# A helical minibinder on ribonuclease VapC

The starting design is an 83-residue minibinder that sits against ribonuclease VapC from an Actinomycetes bacterium, using its first helix, its fourth helix and a loop.

Target: MDPPVTRWLADSSVAVPMVQASHAAHQRVREVVGKRSVGLPAHAAVETYSVLTRLPGDARLAPGDAATLLASRFPKRLALDADTQARLVDDLAAAHVAGGAVYDAIIALTARHHRSTLLTRDSRAAATYRALGVEFELVL

Starting binder: SEEEREAAQRTARFVRMSVPPEQAEELVAIAARAAEEGFDKDELKEAVYSYFERNGITDEVDQKVIFDALDRLKERLQAIRAQ

Predicted structure:
């Protein structure tokens, strides 16, 4: 069995506190993650970018600054494979995944395709990850 | 000048993603002083990485992100003053 290209992937619930020093969970998340090399599913990178460009007040990053920070901290990005994308709507419908949960499922299916373990702080997203058979670790 | 102040403030906001606000301001001050004194990139690197060591900033990605931002600020400040 070949090792995965990237052992660890994060969703935005882990990626945001990892890159935002003022986040209440910043130190805790970095302590738990430790020296692990952590990549992002492509959709999680987009979600993280959205969060960083919408932070309140002086914490808000300009789009270029957010992109620079994410490229530096998370250079490894993994995309959902073309075959899964072609079946995605049908597979989501068959699994009864709807509304906002579809984005958690996209992240989960990306991690599953690459046989990565997904790091998350979001217990609701974790329910979707479990239902889709993705290995995940809660970072609390 | 106003342009210099705005550049420093933007850089401090970016650096605060990696360090506490007071450290971000101190690091920006290093870059501003380096611009005034005509430091080259290696001289700036020595000053900034000495600050990292003294203040326990050890994550290599944080160090690179911060240094690159400060180097850009130094170059920007020198360019403004040359106008």
């Amino acid at each position: 069995m070949d090792p995965p290209v990237t052992r660890w992937l994060a969703d935005s619930s882990v990626a945001v506190p990892m890159v935002q020093a003022s986040h209440a969970a910043h130190q805790r998340v970095r302590e738990v993650v430790g020296k692990r090399s952590v990549g992002l599913p492509a959709h999680a990178a987009v979600e993280t970018y959205s969060v960083l460009t919408r932070l309140p007040g002086d914490a808000r990053l300009a789009p270029g600054d957010a992109a620079t920070l994410l490229a530096s901290r998370f250079p490894k990005r993994l995309a959902l494979d073309a075959d899964t994308q072609a079946r995605l709507v049908d597979d989501l419908a068959a699994a009864h995944v709807a509304g906002g949960a579809v984005y958690d499922a996209i992240i989960a299916l990306t991690a599953r395709h690459h046989r990565s373990t997904l790091l998350t702080r979001d217990s609701r997203a974790a329910a979707t990850y479990r239902a889709l058979g993705v290995e995940f670790e809660l970072v609390l | 000048s106003e342009e210099e102040r705005e550049a420093a403030q933007r850089t401090a906001r970016f650096v605060r993603m990696s360090v506490p606000p007071e450290q971000a301001e101190e690091l920006v001050a290093i870059a501003a002083r380096a611009a005034e004194e005509g430091f080259d990139k290696d001289e700036l690197k020595e000053a900034v990485y000495s600050y990292f060591e003294r203040n326990g900033i050890t994550d290599e990605v944080d160090q690179k992100v911060i240094f690159d931002a400060l180097d850009r600020l130094k170059e920007r400040l020198q360019a403004i003053r040359a106008q």

On binder helix 1, R10 forms a salt bridge with target D65, while R13, F14 and M17 lie along a mixed acidic and hydrophobic surface. Nearby, binder D59 and D62 pair with target R73 and R30, respectively, and binder V61 rests on that same R73.

All structures and effects here come from computer predictions assessed at the interface, not from measurements. Each mutant is compared with the parent, the best design up to that point.

## Helix 1 and helix 4

Q: Binder F14 packs against target D65 and L69. What does F14E do?

A: Predicted affinity falls sharply, and the model cannot place the binder reliably. Glutamate probably gives up hydrophobic packing while bringing a negative charge near target D65.

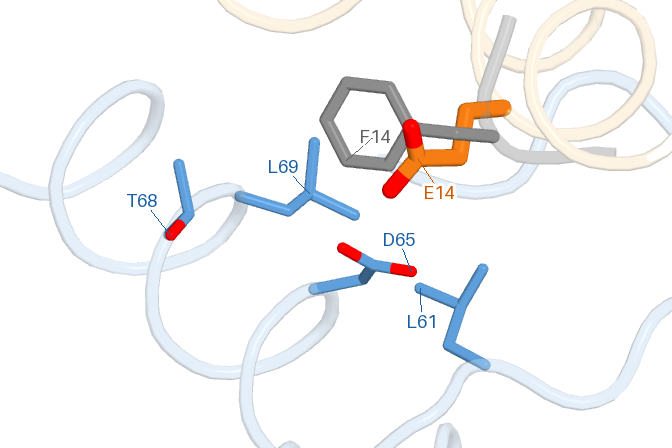
F14E beside target L61, D65, T68 and L69, with the old side chain gray, the new one orange and target residues blue. These views use one predicted model apiece and draw its polar contacts as dashes; the description keeps to bonds found in a majority of the models.

Q: Binder V19, in a loop, grazes target A21, and V61 leans on target R73. How do V19E and V61N fare together?

A: This mutant is far less likely to bind, by the model, and has no dependable pose. Both changes make a hydrophobic residue polar, and either could be responsible.

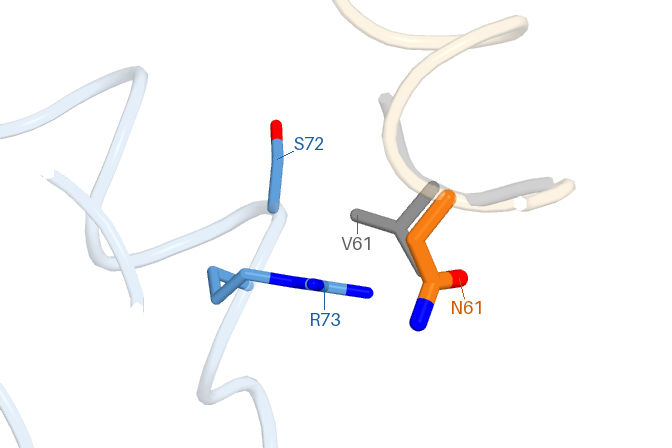
V61N near target S72 and R73, with the mutant overlaid on the parent's pose.

Q: Binder R10 pairs with target D65, and F14 covers D65 and L69. What about R10H with F14T?

A: Predicted affinity is much lower, with no clear docking. Histidine is shorter and mostly neutral, and threonine offers little hydrophobic surface, so both contacts may suffer.

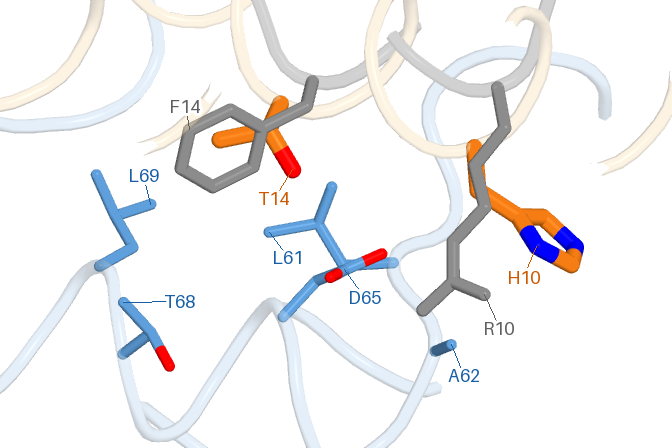
R10H and F14T among target L61, A62, D65, T68 and L69.

Q: What if those two binder residues, on target D65 and L69, change by R10K and F14W?

A: Predicted affinity falls a long way, and the binder shifts. K10 only brushes target D65, while W14 contacts target L61, D65, T68 and L69. Binder T11 gains a hydrogen bond to target D65, binder D59 a salt bridge to target K35, and binder K64 a contact with target S72.

However, binder M17 loses its packing on target Q20 and L61 and its backbone hydrogen bond to A21. The new contacts apparently do not make up for what is lost.

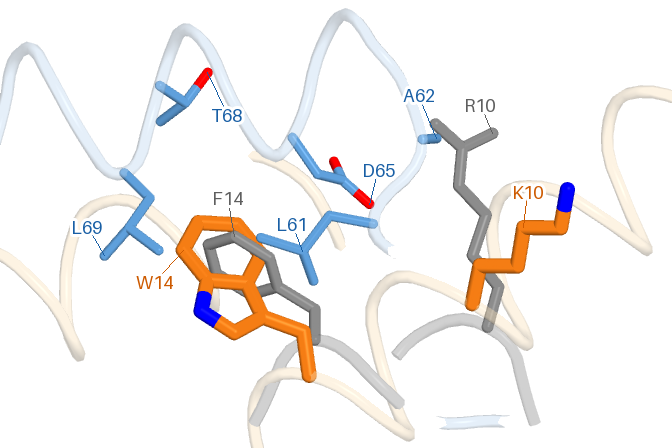
R10K and F14W with target L61, A62, D65, T68 and L69.

Q: On helix 4, binder V61 touches target R73 and D62 pairs with target R30. What follows from V61I and D62S?

A: The model makes binding much less likely. I61 still rests on target R73, and binder S62 and S18 both form hydrogen bonds to it. Losing the salt bridge to R30 is a plausible cause, though isoleucine may contribute.

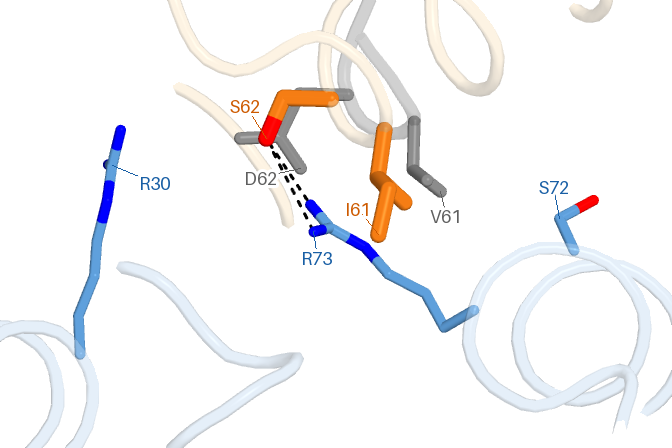
V61I and D62S near target R30, S72 and R73.

Q: Binder D68, also on helix 4, makes no lasting target contact. Does D68G matter?

A: Predicted affinity is about the same, and the parent stays. Glycine makes no steady contact either. It can weaken a helix, but no clear cost shows here.

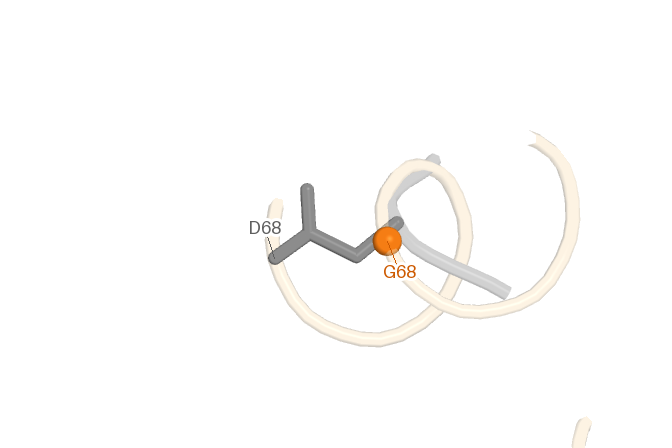
D68G, with no target residue close enough to draw.

Q: Binder R10 bridges to target D65, and V61 packs on target R73. How does R10Y with V61Q turn out?

A: Predicted affinity drops steeply, and the pose becomes uncertain. Tyrosine cannot form the salt bridge, and glutamine makes a small hydrophobic contact polar. Their shares cannot be separated.

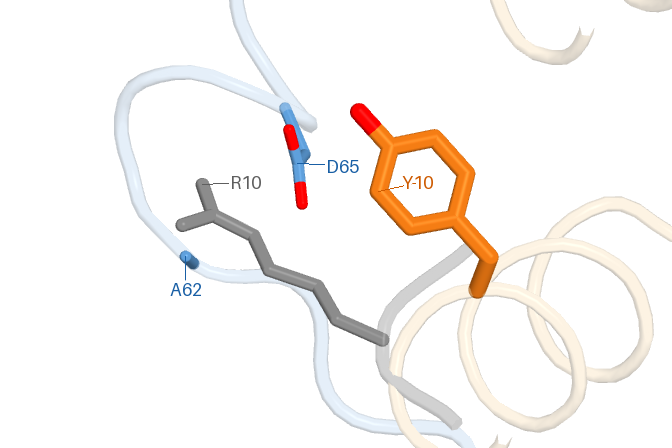
R10Y near target A62 and D65, with the mutant superimposed on the parent's pose.

Q: Binder S18 lightly touches target A21. What happens when S18Y joins R10K, at the salt bridge to target D65?

A: Binding is far less likely, by the model, which finds no convincing arrangement. Lysine keeps the charge but has less reach, and tyrosine may crowd the space around serine.

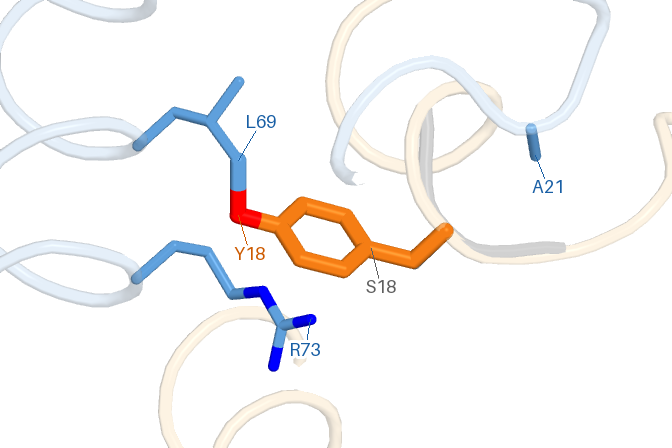
S18Y beside target A21, L69 and R73.

## The hydrophobic patch and the acidic loop

Q: What does F14W do alone, replacing the binder ring that lies on target D65 and L69?

A: Predicted affinity is much lower, and no trustworthy pose emerges. Tryptophan is thus costly even with binder R10 intact, probably because it is too bulky.

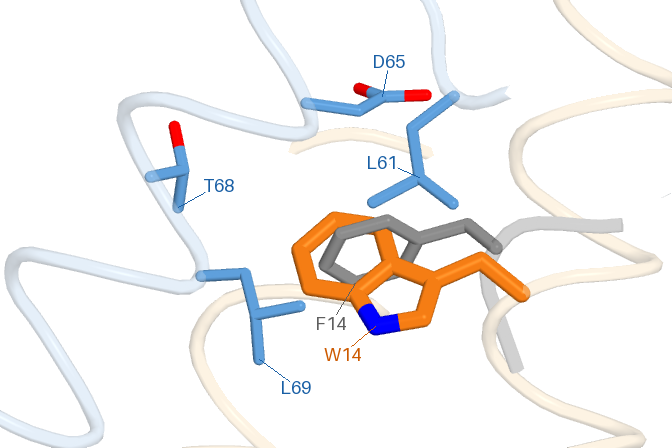
F14W against target L61, D65, T68 and L69.

Q: In the binder's loop, D59 forms a salt bridge with target R73. What about D59V?

A: Predicted affinity plunges, leaving the binder without a reliable placement. Valine cannot pair with arginine, which suggests that this charge helps hold the complex together, although the loop's shape could also be affected.

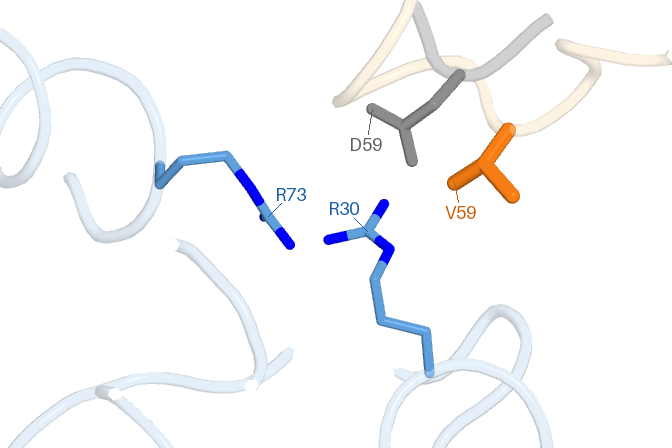
D59V near target R30 and R73.

Q: How does F14L fare at the binder position touching target D65 and L69?

A: Predicted affinity rises, and this mutant becomes the parent. L14 packs on target L61 and D65. On helix 4, binder V61 gains a contact with target S72, and binder V65 one with target L69. Leucine stays hydrophobic while taking less room, which may let both helices settle closer.

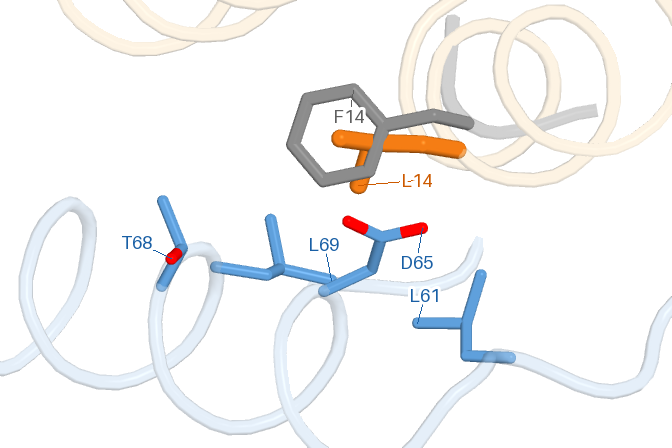
F14L among target L61, D65, T68 and L69.

Q: Binder M17 contacts target Q20, L61 and L69, and its backbone hydrogen-bonds to that of target A21. What does M17K do?

A: The mutant is much less likely to bind, by the model, and its docking is unresolved. Lysine is similarly long and flexible, but its charge probably sits poorly against the target's leucines.

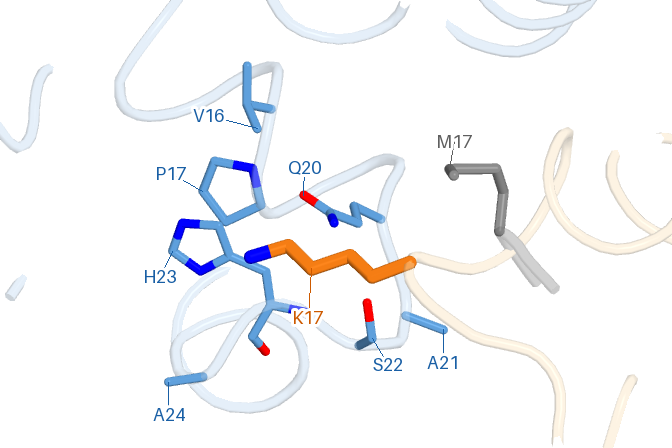
M17K with target V16, P17, Q20, A21, S22, H23 and A24, the mutant laid onto the parent's pose.

## Around the rim of the interface

Q: Binder Q9, on helix 1, has no regular contact with the target. What is the effect of Q9R?

A: Predicted affinity hardly moves, so the change is not kept. Arginine finds no steady partner either, despite being next to binder R10.

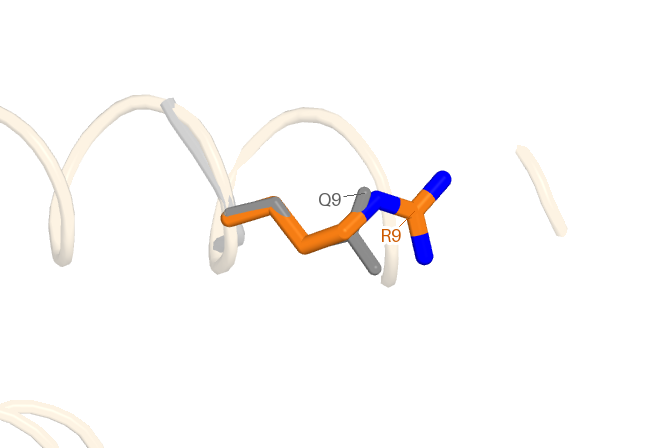
Q9R, with no target residue within drawing range.

Q: Binder R13 lies against target D58. What comes of R13E?

A: Predicted affinity falls heavily. E13 puts its negative charge close to target D58, so repulsion is the likely reason. Charge seems to matter even though the arginine formed no salt bridge.

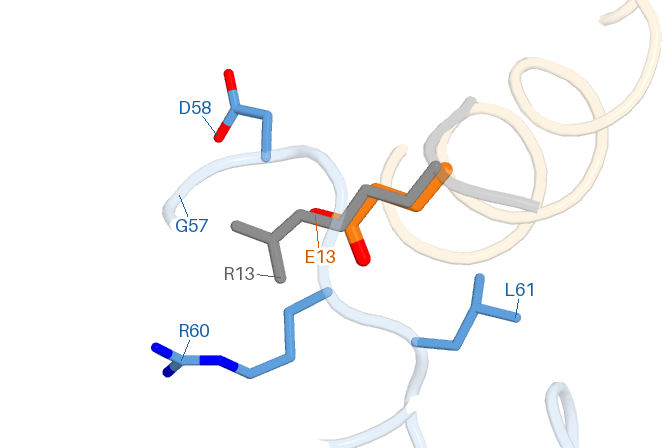
R13E beside target G57, D58, R60 and L61.

Q: In this parent, binder D62 pairs with both target R30 and R73, while binder R72 has no stable target contact. How do D62F and R72K fare?

A: By the model, binding becomes far less likely, with no settled pose. D62F is the stronger suspect because it removes the partner of two arginines, but it is not tested alone.

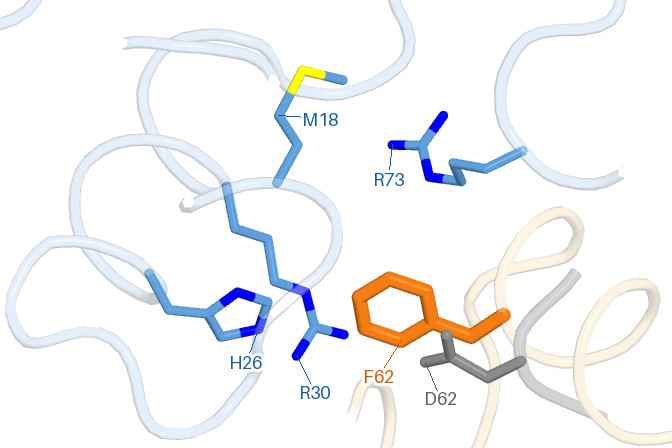
D62F near target M18, H26, R30 and R73.

Q: Binder S18 just reaches target A21. What does S18N do?

A: Predicted affinity is lower. N18 skims target A21 and L69, contacts too light to explain the loss clearly. Space may be tight, which would also fit the tyrosine mutant.

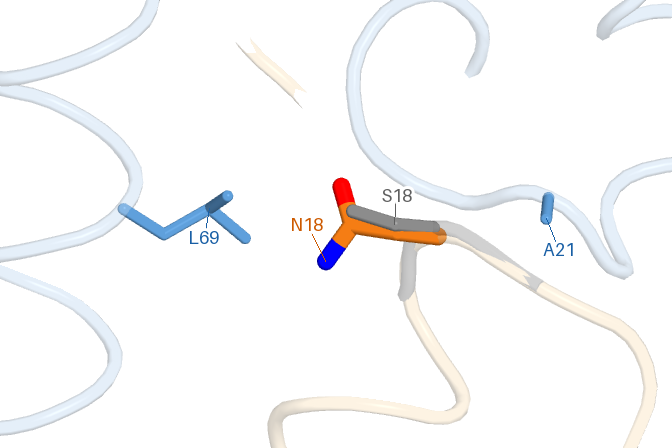
S18N next to target A21 and L69.

Q: Binder R13 rests on target D58, and I66 makes no consistent target contact. What about R13E with I66M?

A: Predicted affinity is far lower, and the model cannot seat the binder with confidence. R13E is costly alone, and methionine evidently does not rescue it.

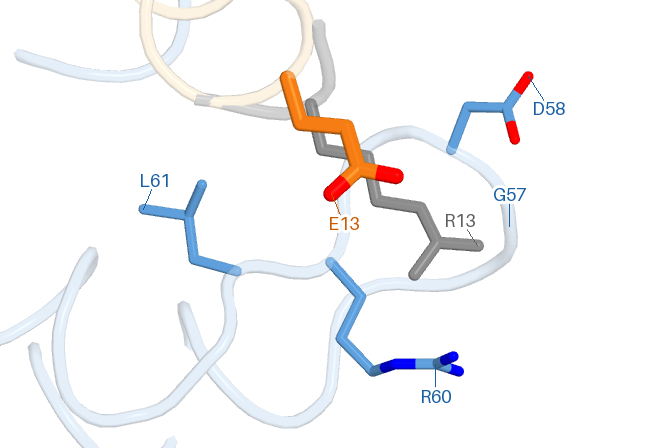
R13E with target G57, D58, R60 and L61.

Q: Binder E25, on helix 2, and N55, on helix 3, have no persistent target contacts. What do E25R and N55H do together?

A: Predicted affinity is higher, and both changes join the parent. Neither new side chain steadily touches the target, so contacts do not explain the gain, and neither change can be credited alone.

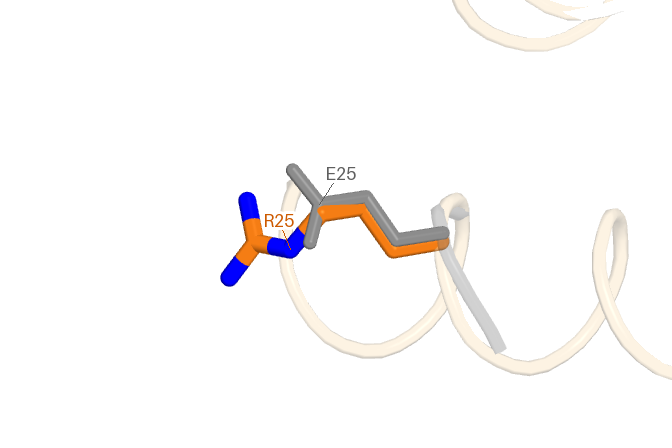
E25R, with no target residue near enough to show.

## What this target wants from a binder

The best design carries F14L, E25R and N55H. Its predicted affinity is much higher than the starting design's, and the model is confident in its interface.

Final binder: SEEEREAAQRTARLVRMSVPPEQARELVAIAARAAEEGFDKDELKEAVYSYFERHGITDEVDQKVIFDALDRLKERLQAIRAQ

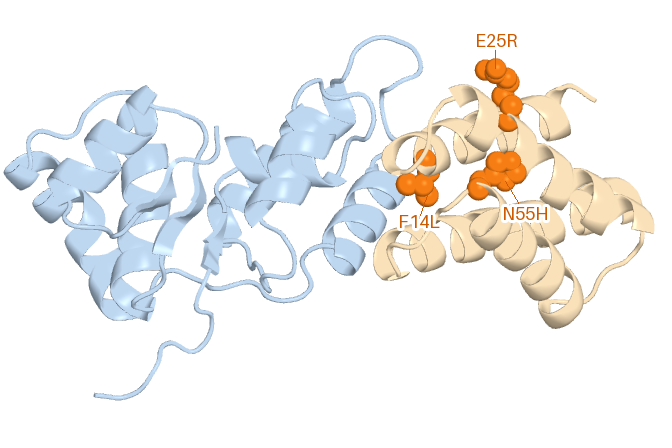
The whole final complex, with the target pale blue, the binder pale orange and side chains that differ from the start as orange spheres.

On binder helix 1, the predictions favor a hydrophobic center. Position 14 does best with leucine, ahead of phenylalanine, while tryptophan and glutamate fare poorly. M17 finishes against target V19, Q20, L61 and L69, keeping its backbone hydrogen bond to A21. Beside it, binder position 18 appears to prefer a small serine.

The predictions also favor complementary charges: binder R10 and R13 facing target D65 and D58, and binder D59 and D62 facing target R30 and R73. Binder V61 adds packing on target S72 and R73, and binder V65 on target L69. The evidence for R10, V61 and D62 is less direct, since they only change alongside other residues.

The things to avoid, by the model, are charge or extra bulk in the hydrophobic center, an acid opposite target D58, and loss of the acids that meet the target's arginines.